# Substitutions in a nanobody against ubiquitin-related modifier 1

The starting design was a nanobody modelled against the ubiquitin-related modifier 1 homolog from Aculeata, which it gripped mainly through CDR2 and CDR3.

Target sequence: MSIESSSVPVIIEFGGGAELLFDKKKKHSVDLPGNEWTIQKLLFWIKDNLLKERPELFMQGDTVRPGILVLVNDTDWELLGESNYNINSGDTILFISTLHGG

Starting nanobody, numbered sequentially along the chain: QVQLVESGGGLVQPGGSLRLSCAASGFTISDYPMGWYRQAPGKQRELVARFIIGPRISYADSVKGRFTISGDNAKNTVYLQMNSLKPEDTAVYYCNAILLPHDLDYPPEYYWGQGTQVTVSS

The two are predicted to dock like this:
């Protein structure tokens, strides 16, 4: 067990069908260990800790698949620096997609 | 064909009110994020208000308490009620829809109306 001097509490949400990749669980309240979290770092954490399906269904390279809409506190991440956004304590990050159930 | 048509802009004195309408066709307004952006001369287009998913609504800090977004599914129309207008609210207001793709290898498609001018001046 690593002892962390800090953590960053966040809410991670999935909607529009994206939750199907996460055993249909839409809302995840998590304490990210340590500090200095960007959304890019978060994506790899989600892949390793929450994702229940093959990684390519959620990620492409070091970012989300093109069709996934990302909102930080309801603001398009496009306005906030995208994957380079520095996550703050209490942030809600929402991933929205339309997934085929087939 | 996706089409968004704004109306309701105009000239109003500070403290006044306007109601903008966005009639949508080619999709159902409740299926996708929809909202209002604005662009003042020489400035970047900015989010004003948006329906995100279900009943979830987001407002820019500068308009909270003064502007209200609403929808009428029967008319497939989204509204922006703007109260207590200030000169800083002067801009072209654009209706926006974000159509999420079924094939996630393609990005969401952003659709915009033609814009409607709102001018707040004495």
């Amino acid at each position: 067990m690593s002892i962390e001097s800090s953590s960053v509490p966040v809410i991670i949400e999935f909607g529009g069908g994206a939750e199907l990749l996460f055993d249909k669980k839409k809302k995840h309240s998590v304490d990210l260990p340590g500090n200095e979290w960007t959304i890019q770092k978060l994506l790899f954490w989600i892949k390793d800790n929450l994702l229940k399906e093959r990684p390519e269904l959620f990620m492409q390279g070091d970012t989300v698949r093109p069709g996934i809409l990302v909102l930080v506190n309801d603001t398009d991440w496009e306005l906030l620096g995208e994957s380079n956004y520095n996550i703050n304590s209490g942030d809600t990050i929402l991933f929205i997609s339309t997934l085929h159930g087939g | 064909q996706v089409q968004l048509v704004e109306s309701g802009g105009g000239l109003v004195q500070p403290g006044g009110s306007l109601r903008l309408s966005c009639a949508a066709s080619g999709f159902t307004i409740s299926d996708y994020p929809m909202g209002w952006y604005r662009q003042a001369p020489g400035k970047q287009r900015e989010l004003v208000a948006r329906f995100i998913i279900g009943p979830r609504i987001s407002y820019a800090d500068s308009v909270k308490g003064r502007f209200t977004i609403s929808g009428d599914n029967a008319k497939n129309t989204v509204y922006l009620q703007m109260n207590s207008l200030k000169p800083e609210d002067t801009a072209v207001y654009y209706c926006n829809a974000i159509l999420l793709p079924h094939d996630l290898d393609y990005p969401p498609e952003y659709y915009w109306g033609q814009g409607t001018q709102v001018t707040v001046s004495s």

In CDR2, Arg56 formed salt bridges with the target's Glu13 and Asp74, Arg50 paired with Asp76, and Ile52 and Ile53 lay against the strand residues Leu71 and Ile96, respectively. CDR3 covered the target's Leu69 and followed its loop from Arg65 to Gly67, hydrogen bonding backbone to backbone with Gly67. The structures and binding effects described here, however plausible, were computed and not measured.

## p.Ile53Leu

Predicted binding was stronger with p.Ile53Leu in CDR2. Isoleucine had touched the target's Ile96; leucine kept that contact and also reached Gly15, while the binder's His102 lost its packing against the target's His100. Branching farther from the backbone may have let leucine fit this surface more comfortably. The variant became the parent sequence.

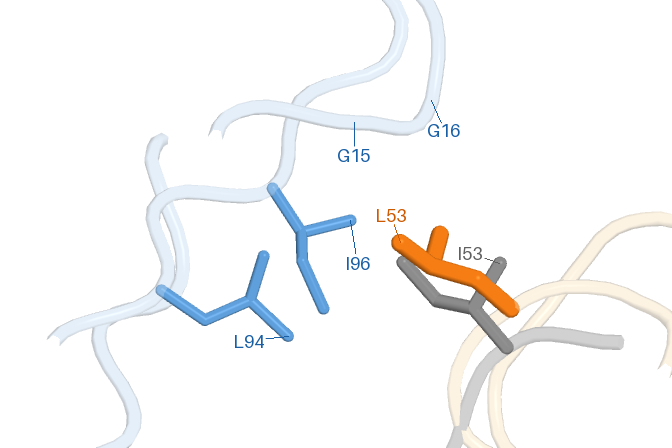
The p.Ile53Leu substitution, old side chain in gray and new in orange, with target Gly15, Gly16, Leu94 and Ile96 in blue. Dashes in these pictures mark polar contacts in a single prediction; the text goes by what most predictions agree on, which may be fewer bonds.

## p.Tyr110Arg

The CDR3 substitution p.Tyr110Arg came out ahead in the prediction. Where tyrosine had hydrogen bonded to the target's Asp76, arginine formed salt bridges with Asp76 and Glu78, suggesting that this acidic patch preferred a positive partner. The binder's Arg50 gave up its own bridge to Asp76, but Tyr37 gained contact with the target's Leu79, and Leu47 and Ser58 made new contacts with Asp74. Arg110 was carried forward.

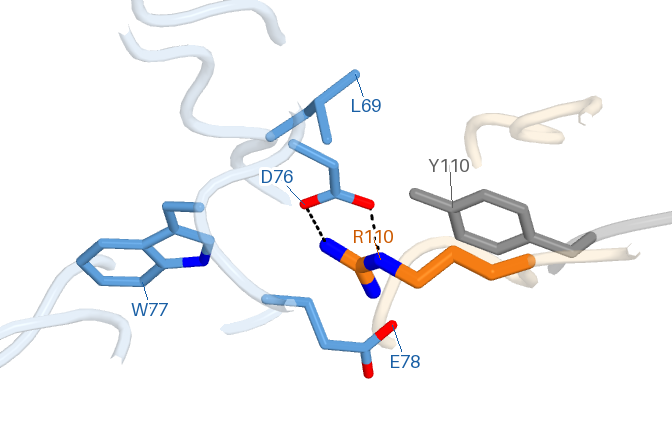
The p.Tyr110Arg substitution with target Leu69, Asp76, Trp77 and Glu78.

## p.Pro33Leu/p.Pro55Leu/p.Tyr106Leu

Together, p.Pro33Leu/p.Pro55Leu/p.Tyr106Leu strengthened predicted binding. In CDR1, Pro33 had only grazed the target's Leu69, whereas leucine settled against it. In CDR2, Pro55 had lacked a steady partner, and leucine reached the target's Leu94. Tyr106 in CDR3 had by now only skimmed Pro66 and Gly67, and its replacement made a backbone hydrogen bond to Gly67.

The binder's Leu100 also gained contact with Ile96 and Ser97, while Arg50 lost a bond to the Asp74 backbone. Fuller burial of the target's leucines was a plausible explanation, though no substitution could be credited individually. All three entered the parent sequence.

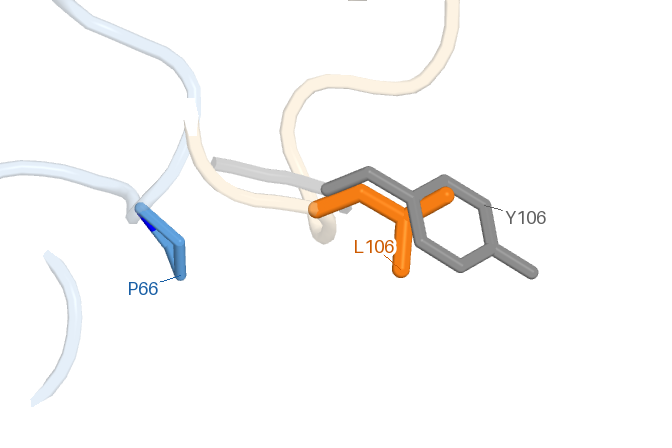
The p.Tyr106Leu substitution beside target Pro66.

## p.Leu55Val/p.Leu104Tyr/p.Arg110Glu

Predicted binding was far weaker for p.Leu55Val/p.Leu104Tyr/p.Arg110Glu, which could not be placed reliably on the target. In the parent sequence, Leu55 had touched Leu94, and Leu104 had nestled among the target's Arg65, Gly67, Ser97 and Leu99. Valine may have been too short and tyrosine too bulky, while glutamate at 110 would be expected to repel Asp76 and Glu78. These effects could not be separated, and none of the substitutions was kept.

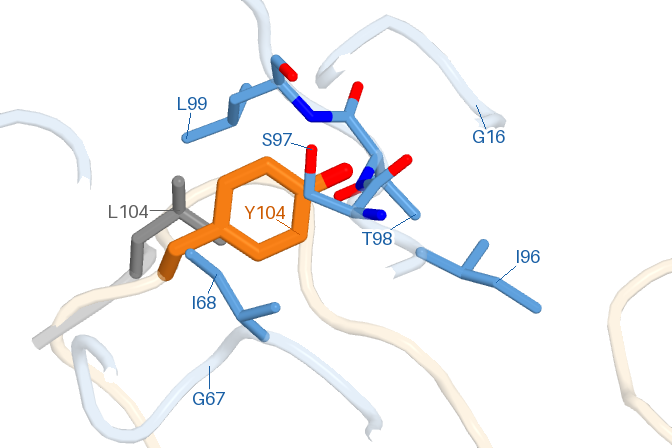
The p.Leu104Tyr substitution, laid onto the parent's pose, with target Gly16, Gly67, Ile68, Ile96, Ser97, Thr98 and Leu99.

## p.Ile52Gln

With p.Ile52Gln in CDR2, the nanobody fell behind in the prediction. Isoleucine had sat against the target's Leu71, Asp74 and Leu94, but glutamine merely brushed Ile96. The binder's Leu55 also lost Leu94, although Arg50 picked up Leu71. A polar amide was probably a poor cover for these greasy strand residues, and Ile52 stayed.

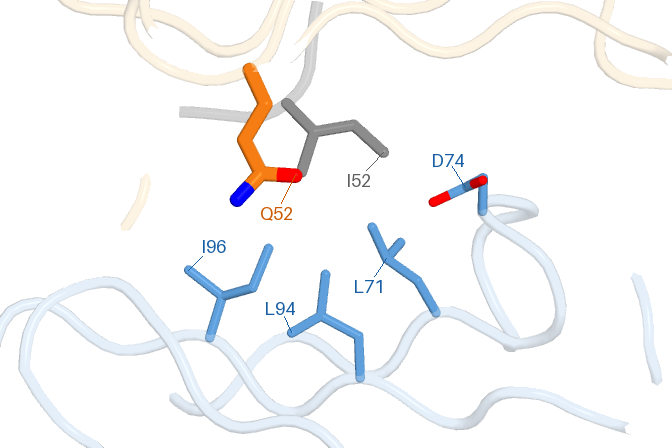
The p.Ile52Gln substitution with target Leu71, Asp74, Leu94 and Ile96.

## p.Leu106Ala

Predicted binding was essentially unchanged by p.Leu106Ala. This CDR3 residue bonded to the target's Gly67 through its backbone, which alanine did just as leucine had, so the side chain seemed to contribute little. The parent sequence was retained.

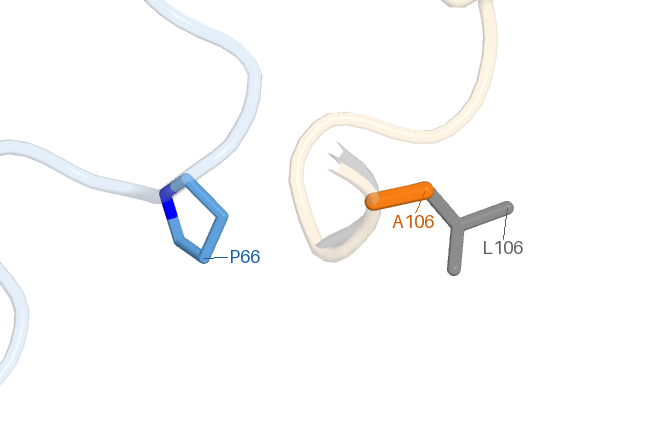
The p.Leu106Ala substitution beside target Pro66.

## p.Arg56Ile/p.Pro108Arg/p.Arg110Lys

The combination p.Arg56Ile/p.Pro108Arg/p.Arg110Lys came out far behind in the prediction, with no trustworthy model of the complex. Isoleucine could not replace Arg56's salt bridges to the target's Glu13 and Asp74. Arginine at 108 put a long, charged side chain where a compact proline had rested on Gly67 and Leu69. Lysine at least preserved the charge at 110. The first two looked more disruptive chemically, but that was only an inference, and the whole set was dropped.

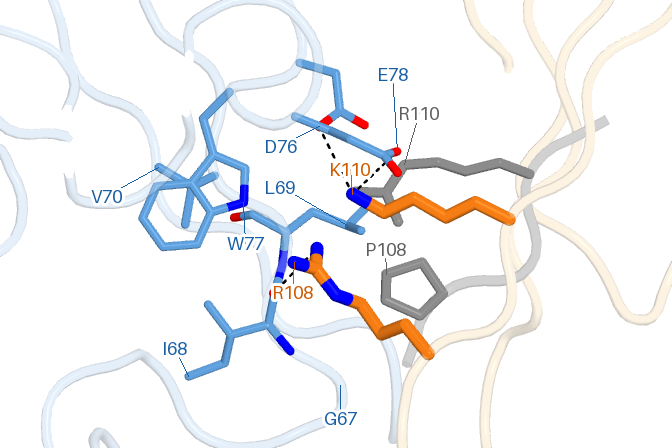
The p.Arg110Lys and p.Pro108Arg substitutions with target Gly67, Ile68, Leu69, Val70, Asp76, Trp77 and Glu78.

## p.Pro107Tyr

The CDR3 variant p.Pro107Tyr finished about level with the parent sequence in the prediction. Proline had made glancing contact with the target's Pro66 and Gly67, and tyrosine leaned more fully on Pro66. That extra packing apparently added little, and the substitution was not adopted.

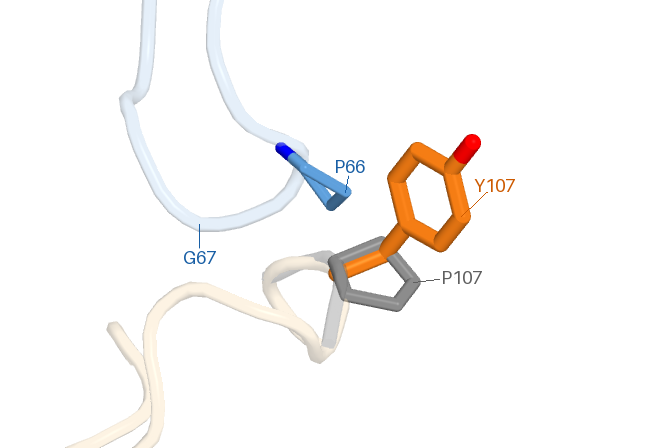
The p.Pro107Tyr substitution with target Pro66 and Gly67.

## p.Arg110Tyr

Restoring the original residue through p.Arg110Tyr made predicted binding much weaker. Tyrosine still touched the target's Asp76 and Glu78 and hydrogen bonded to Asp76, but the salt bridges were gone, as was the bond from the binder's Tyr37 to the Asp76 backbone. With the position isolated, the result suggested that filling the space was no substitute for pairing the charges. Arg110 remained.

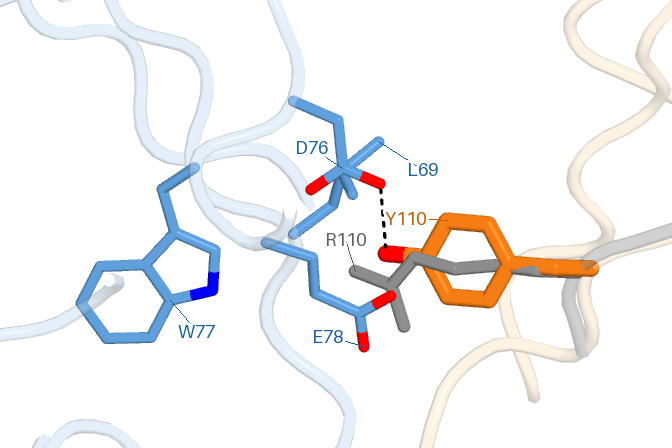
The p.Arg110Tyr substitution with target Leu69, Asp76, Trp77 and Glu78.

## p.Leu106Val

Introducing p.Leu106Val made no appreciable difference to predicted binding. Valine preserved leucine's backbone hydrogen bond to the target's Gly67, again pointing to a position that worked through its main chain. The parent sequence kept leucine.

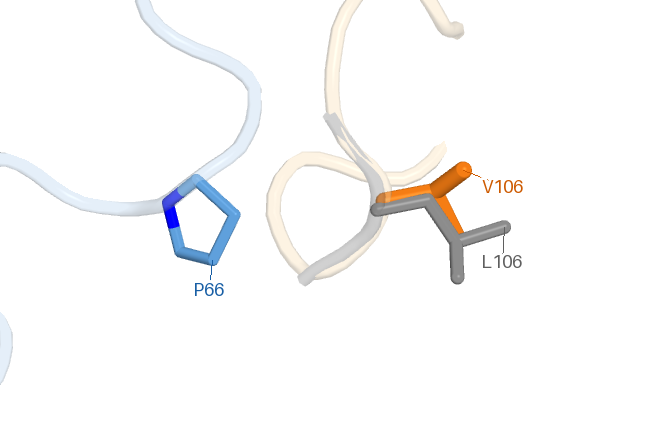
The p.Leu106Val substitution beside target Pro66.

## p.His102Tyr/p.Leu106Tyr/p.Arg110Tyr

Placing three tyrosines in CDR3, p.His102Tyr/p.Leu106Tyr/p.Arg110Tyr, left the variant far behind in the prediction. Position 102 stayed marginal, histidine grazing the target's Thr98 and tyrosine grazing Thr98 and Leu99. Tyr106 kept the backbone bond to Gly67. Tyr110 again traded the salt bridges for a hydrogen bond to Asp76, and the binder's Tyr37 again lost its bond to that residue. Since p.Arg110Tyr alone had caused a large drop, it was probably sufficient here. The variant was set aside.

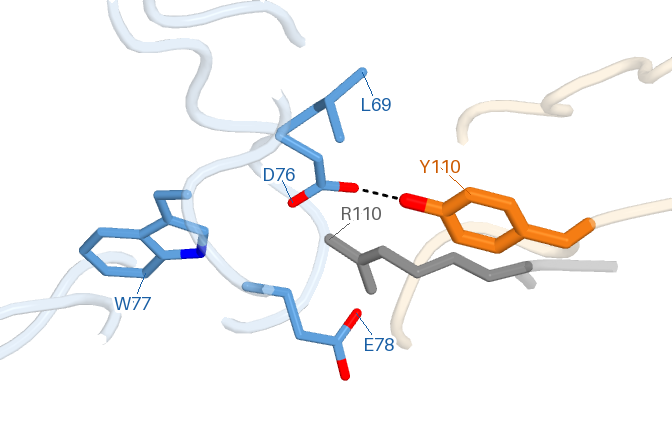
The p.Arg110Tyr substitution in this combination, with target Leu69, Asp76, Trp77 and Glu78.

## p.Asp105Gly/p.Leu106Gly/p.Arg110Lys

Predicted binding weakened with p.Asp105Gly/p.Leu106Gly/p.Arg110Lys. Lysine maintained the salt bridges to the target's Asp76 and Glu78, and Gly106 still bonded to Gly67, but Gly105 offered nothing in place of aspartate's bridge to Arg65. Next door, the binder's Leu104 lost its backbone bond to Gly67 and its contact with Ser97. Adjacent glycines may have loosened CDR3, though a cost from lysine could not be excluded. The parent sequence stood.

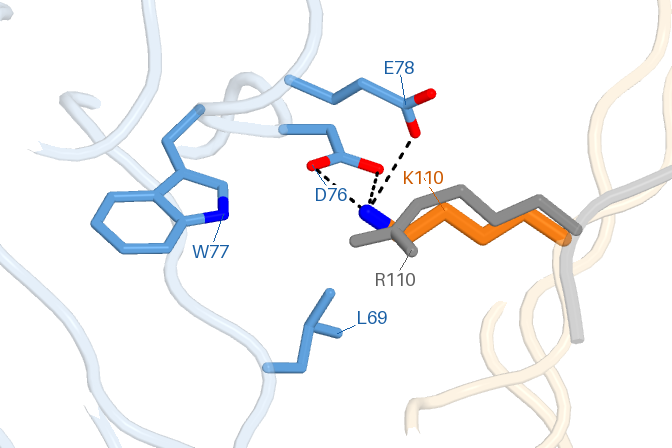
The p.Arg110Lys substitution with target Leu69, Asp76, Trp77 and Glu78.

## p.Asp105Asn

On its own, p.Asp105Asn left predicted binding about where it was. The salt bridge to the target's Arg65 became a hydrogen bond, so a neutral polar group apparently served as well as a charge at this CDR3 position. Asp105 was retained.

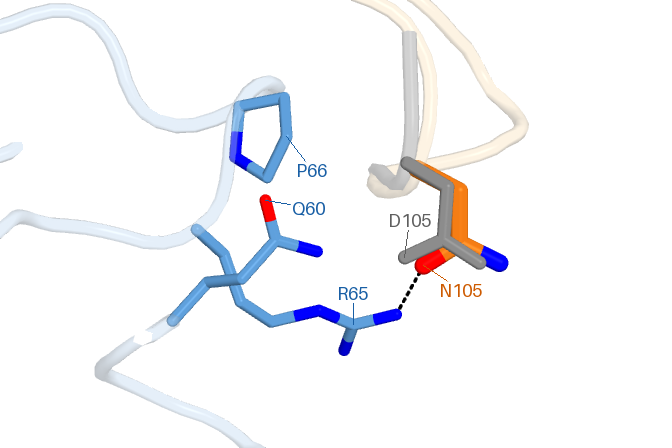
The p.Asp105Asn substitution with target Gln60, Arg65 and Pro66.

## p.Leu100Val/p.Asp105Tyr/p.Arg110Ile

The variant p.Leu100Val/p.Asp105Tyr/p.Arg110Ile came out behind in the prediction. Valine kept leucine's contacts with the target's Leu69, Ile96, Ser97 and Thr98. Tyr105 lay against Arg65 without a salt bridge, and Ile110 scarcely reached Asp76 and Glu78. The binder's Pro101 and Leu104 lost packing against Gly67, and Leu104 also lost Ser97 while gaining a backbone bond to Arg65.

Removing the charge at 110 probably contributed, although the contacts did not explain why this drop was smaller than with tyrosine there. Nothing was carried forward.

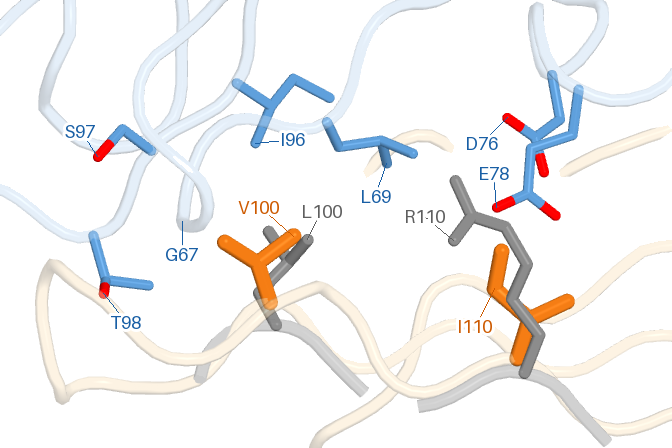
The p.Leu100Val and p.Arg110Ile substitutions with target Gly67, Leu69, Asp76, Glu78, Ile96, Ser97 and Thr98.

## p.Pro101Asn

For p.Pro101Asn in CDR3, the prediction was much the same as for the parent sequence. Asparagine kept the backbone hydrogen bond to the target's Thr98 but not proline's packing against Gly67. The binder's Leu100 also lost Ile96, and Leu106 lost its bond to Gly67. The contacts did not reveal why these losses were tolerated. Pro101 stayed.

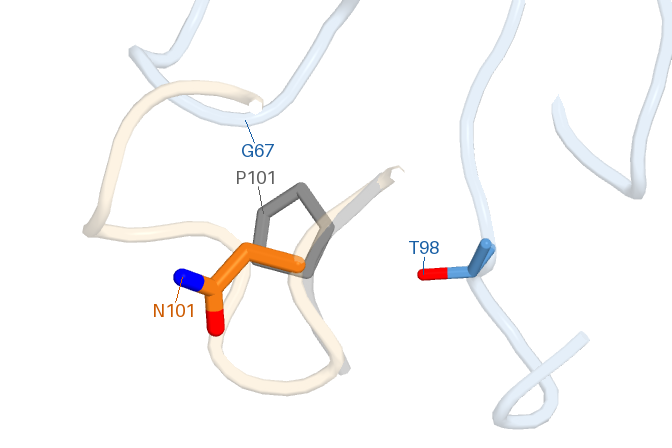
The p.Pro101Asn substitution with target Gly67 and Thr98.

## p.Ser58Gln

Lengthening a CDR2 side chain with p.Ser58Gln gave weaker predicted binding. Serine had sat against the target's Asp74 and hydrogen bonded to it, whereas glutamine hardly made contact. In the framework, Leu47 lost Asp74, and Tyr37 lost Asp76 and Leu79. New contacts from the binder's Leu33 to Ile96, Arg50 to Asp74 and Leu53 to Gly15 evidently did not compensate. Glutamine was probably too long for this close approach, and Ser58 was kept.

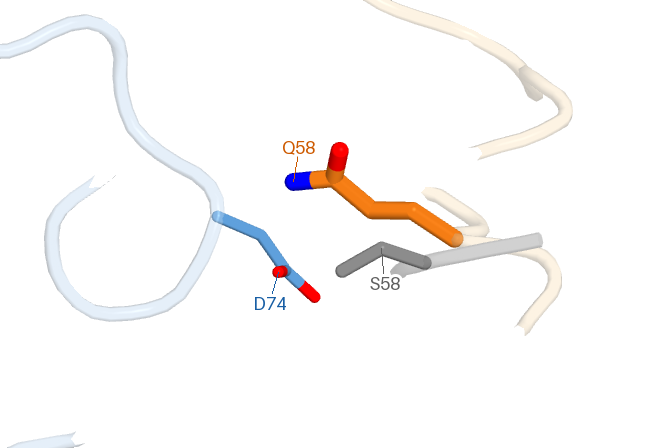
The p.Ser58Gln substitution beside target Asp74.

## The resulting design and what the target favored

The best design carried p.Pro33Leu/p.Ile53Leu/p.Pro55Leu/p.Tyr106Leu/p.Tyr110Arg. Its interface was modelled with confidence, and its predicted binding was far stronger than that of the starting nanobody.

Final sequence: QVQLVESGGGLVQPGGSLRLSCAASGFTISDYLMGWYRQAPGKQRELVARFILGLRISYADSVKGRFTISGDNAKNTVYLQMNSLKPEDTAVYYCNAILLPHDLDLPPERYWGQGTQVTVSS

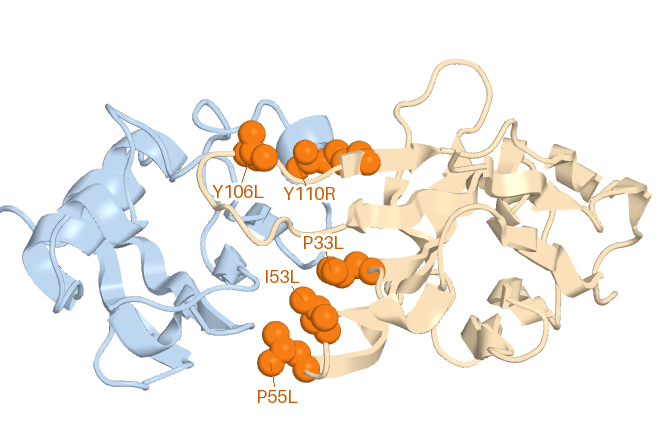
The whole final complex, target in pale blue and binder in pale orange, with side chains that differ from the start as orange spheres.

The predictions favored positive charge opposite the target's acidic residues. The clearest case was the binder's Arg110 against Asp76 and Glu78. Arg56 played a similar role at Glu13 and Asp74, though it was never tested alone. Beside it, position 58 favored a small hydrogen-bonding serine, with framework Tyr37, Leu47 and Trp112 lining the stretch from Asp74 to Leu79.

Over the target's Leu69, Leu71, Leu94 and Ile96, the models favored aliphatic side chains: Ile52 most directly, supported by Leu33, Leu55, Ile98 and Leu100. Leucine was also preferred to isoleucine at 53, although it held no steady contact in the final model. Along the Gly67 loop, Leu104 and Pro108 supplied packing, while positions 101, 105, 106 and 107 tolerated the single substitutions tried.

The predictions argued against tyrosine at 110 and glutamine at 52 or 58. Less certainly, because they appeared only in combinations, they discouraged an acidic or aliphatic residue at 110, removal of Arg56, larger side chains at 104 or 108, and paired glycines at 105 and 106.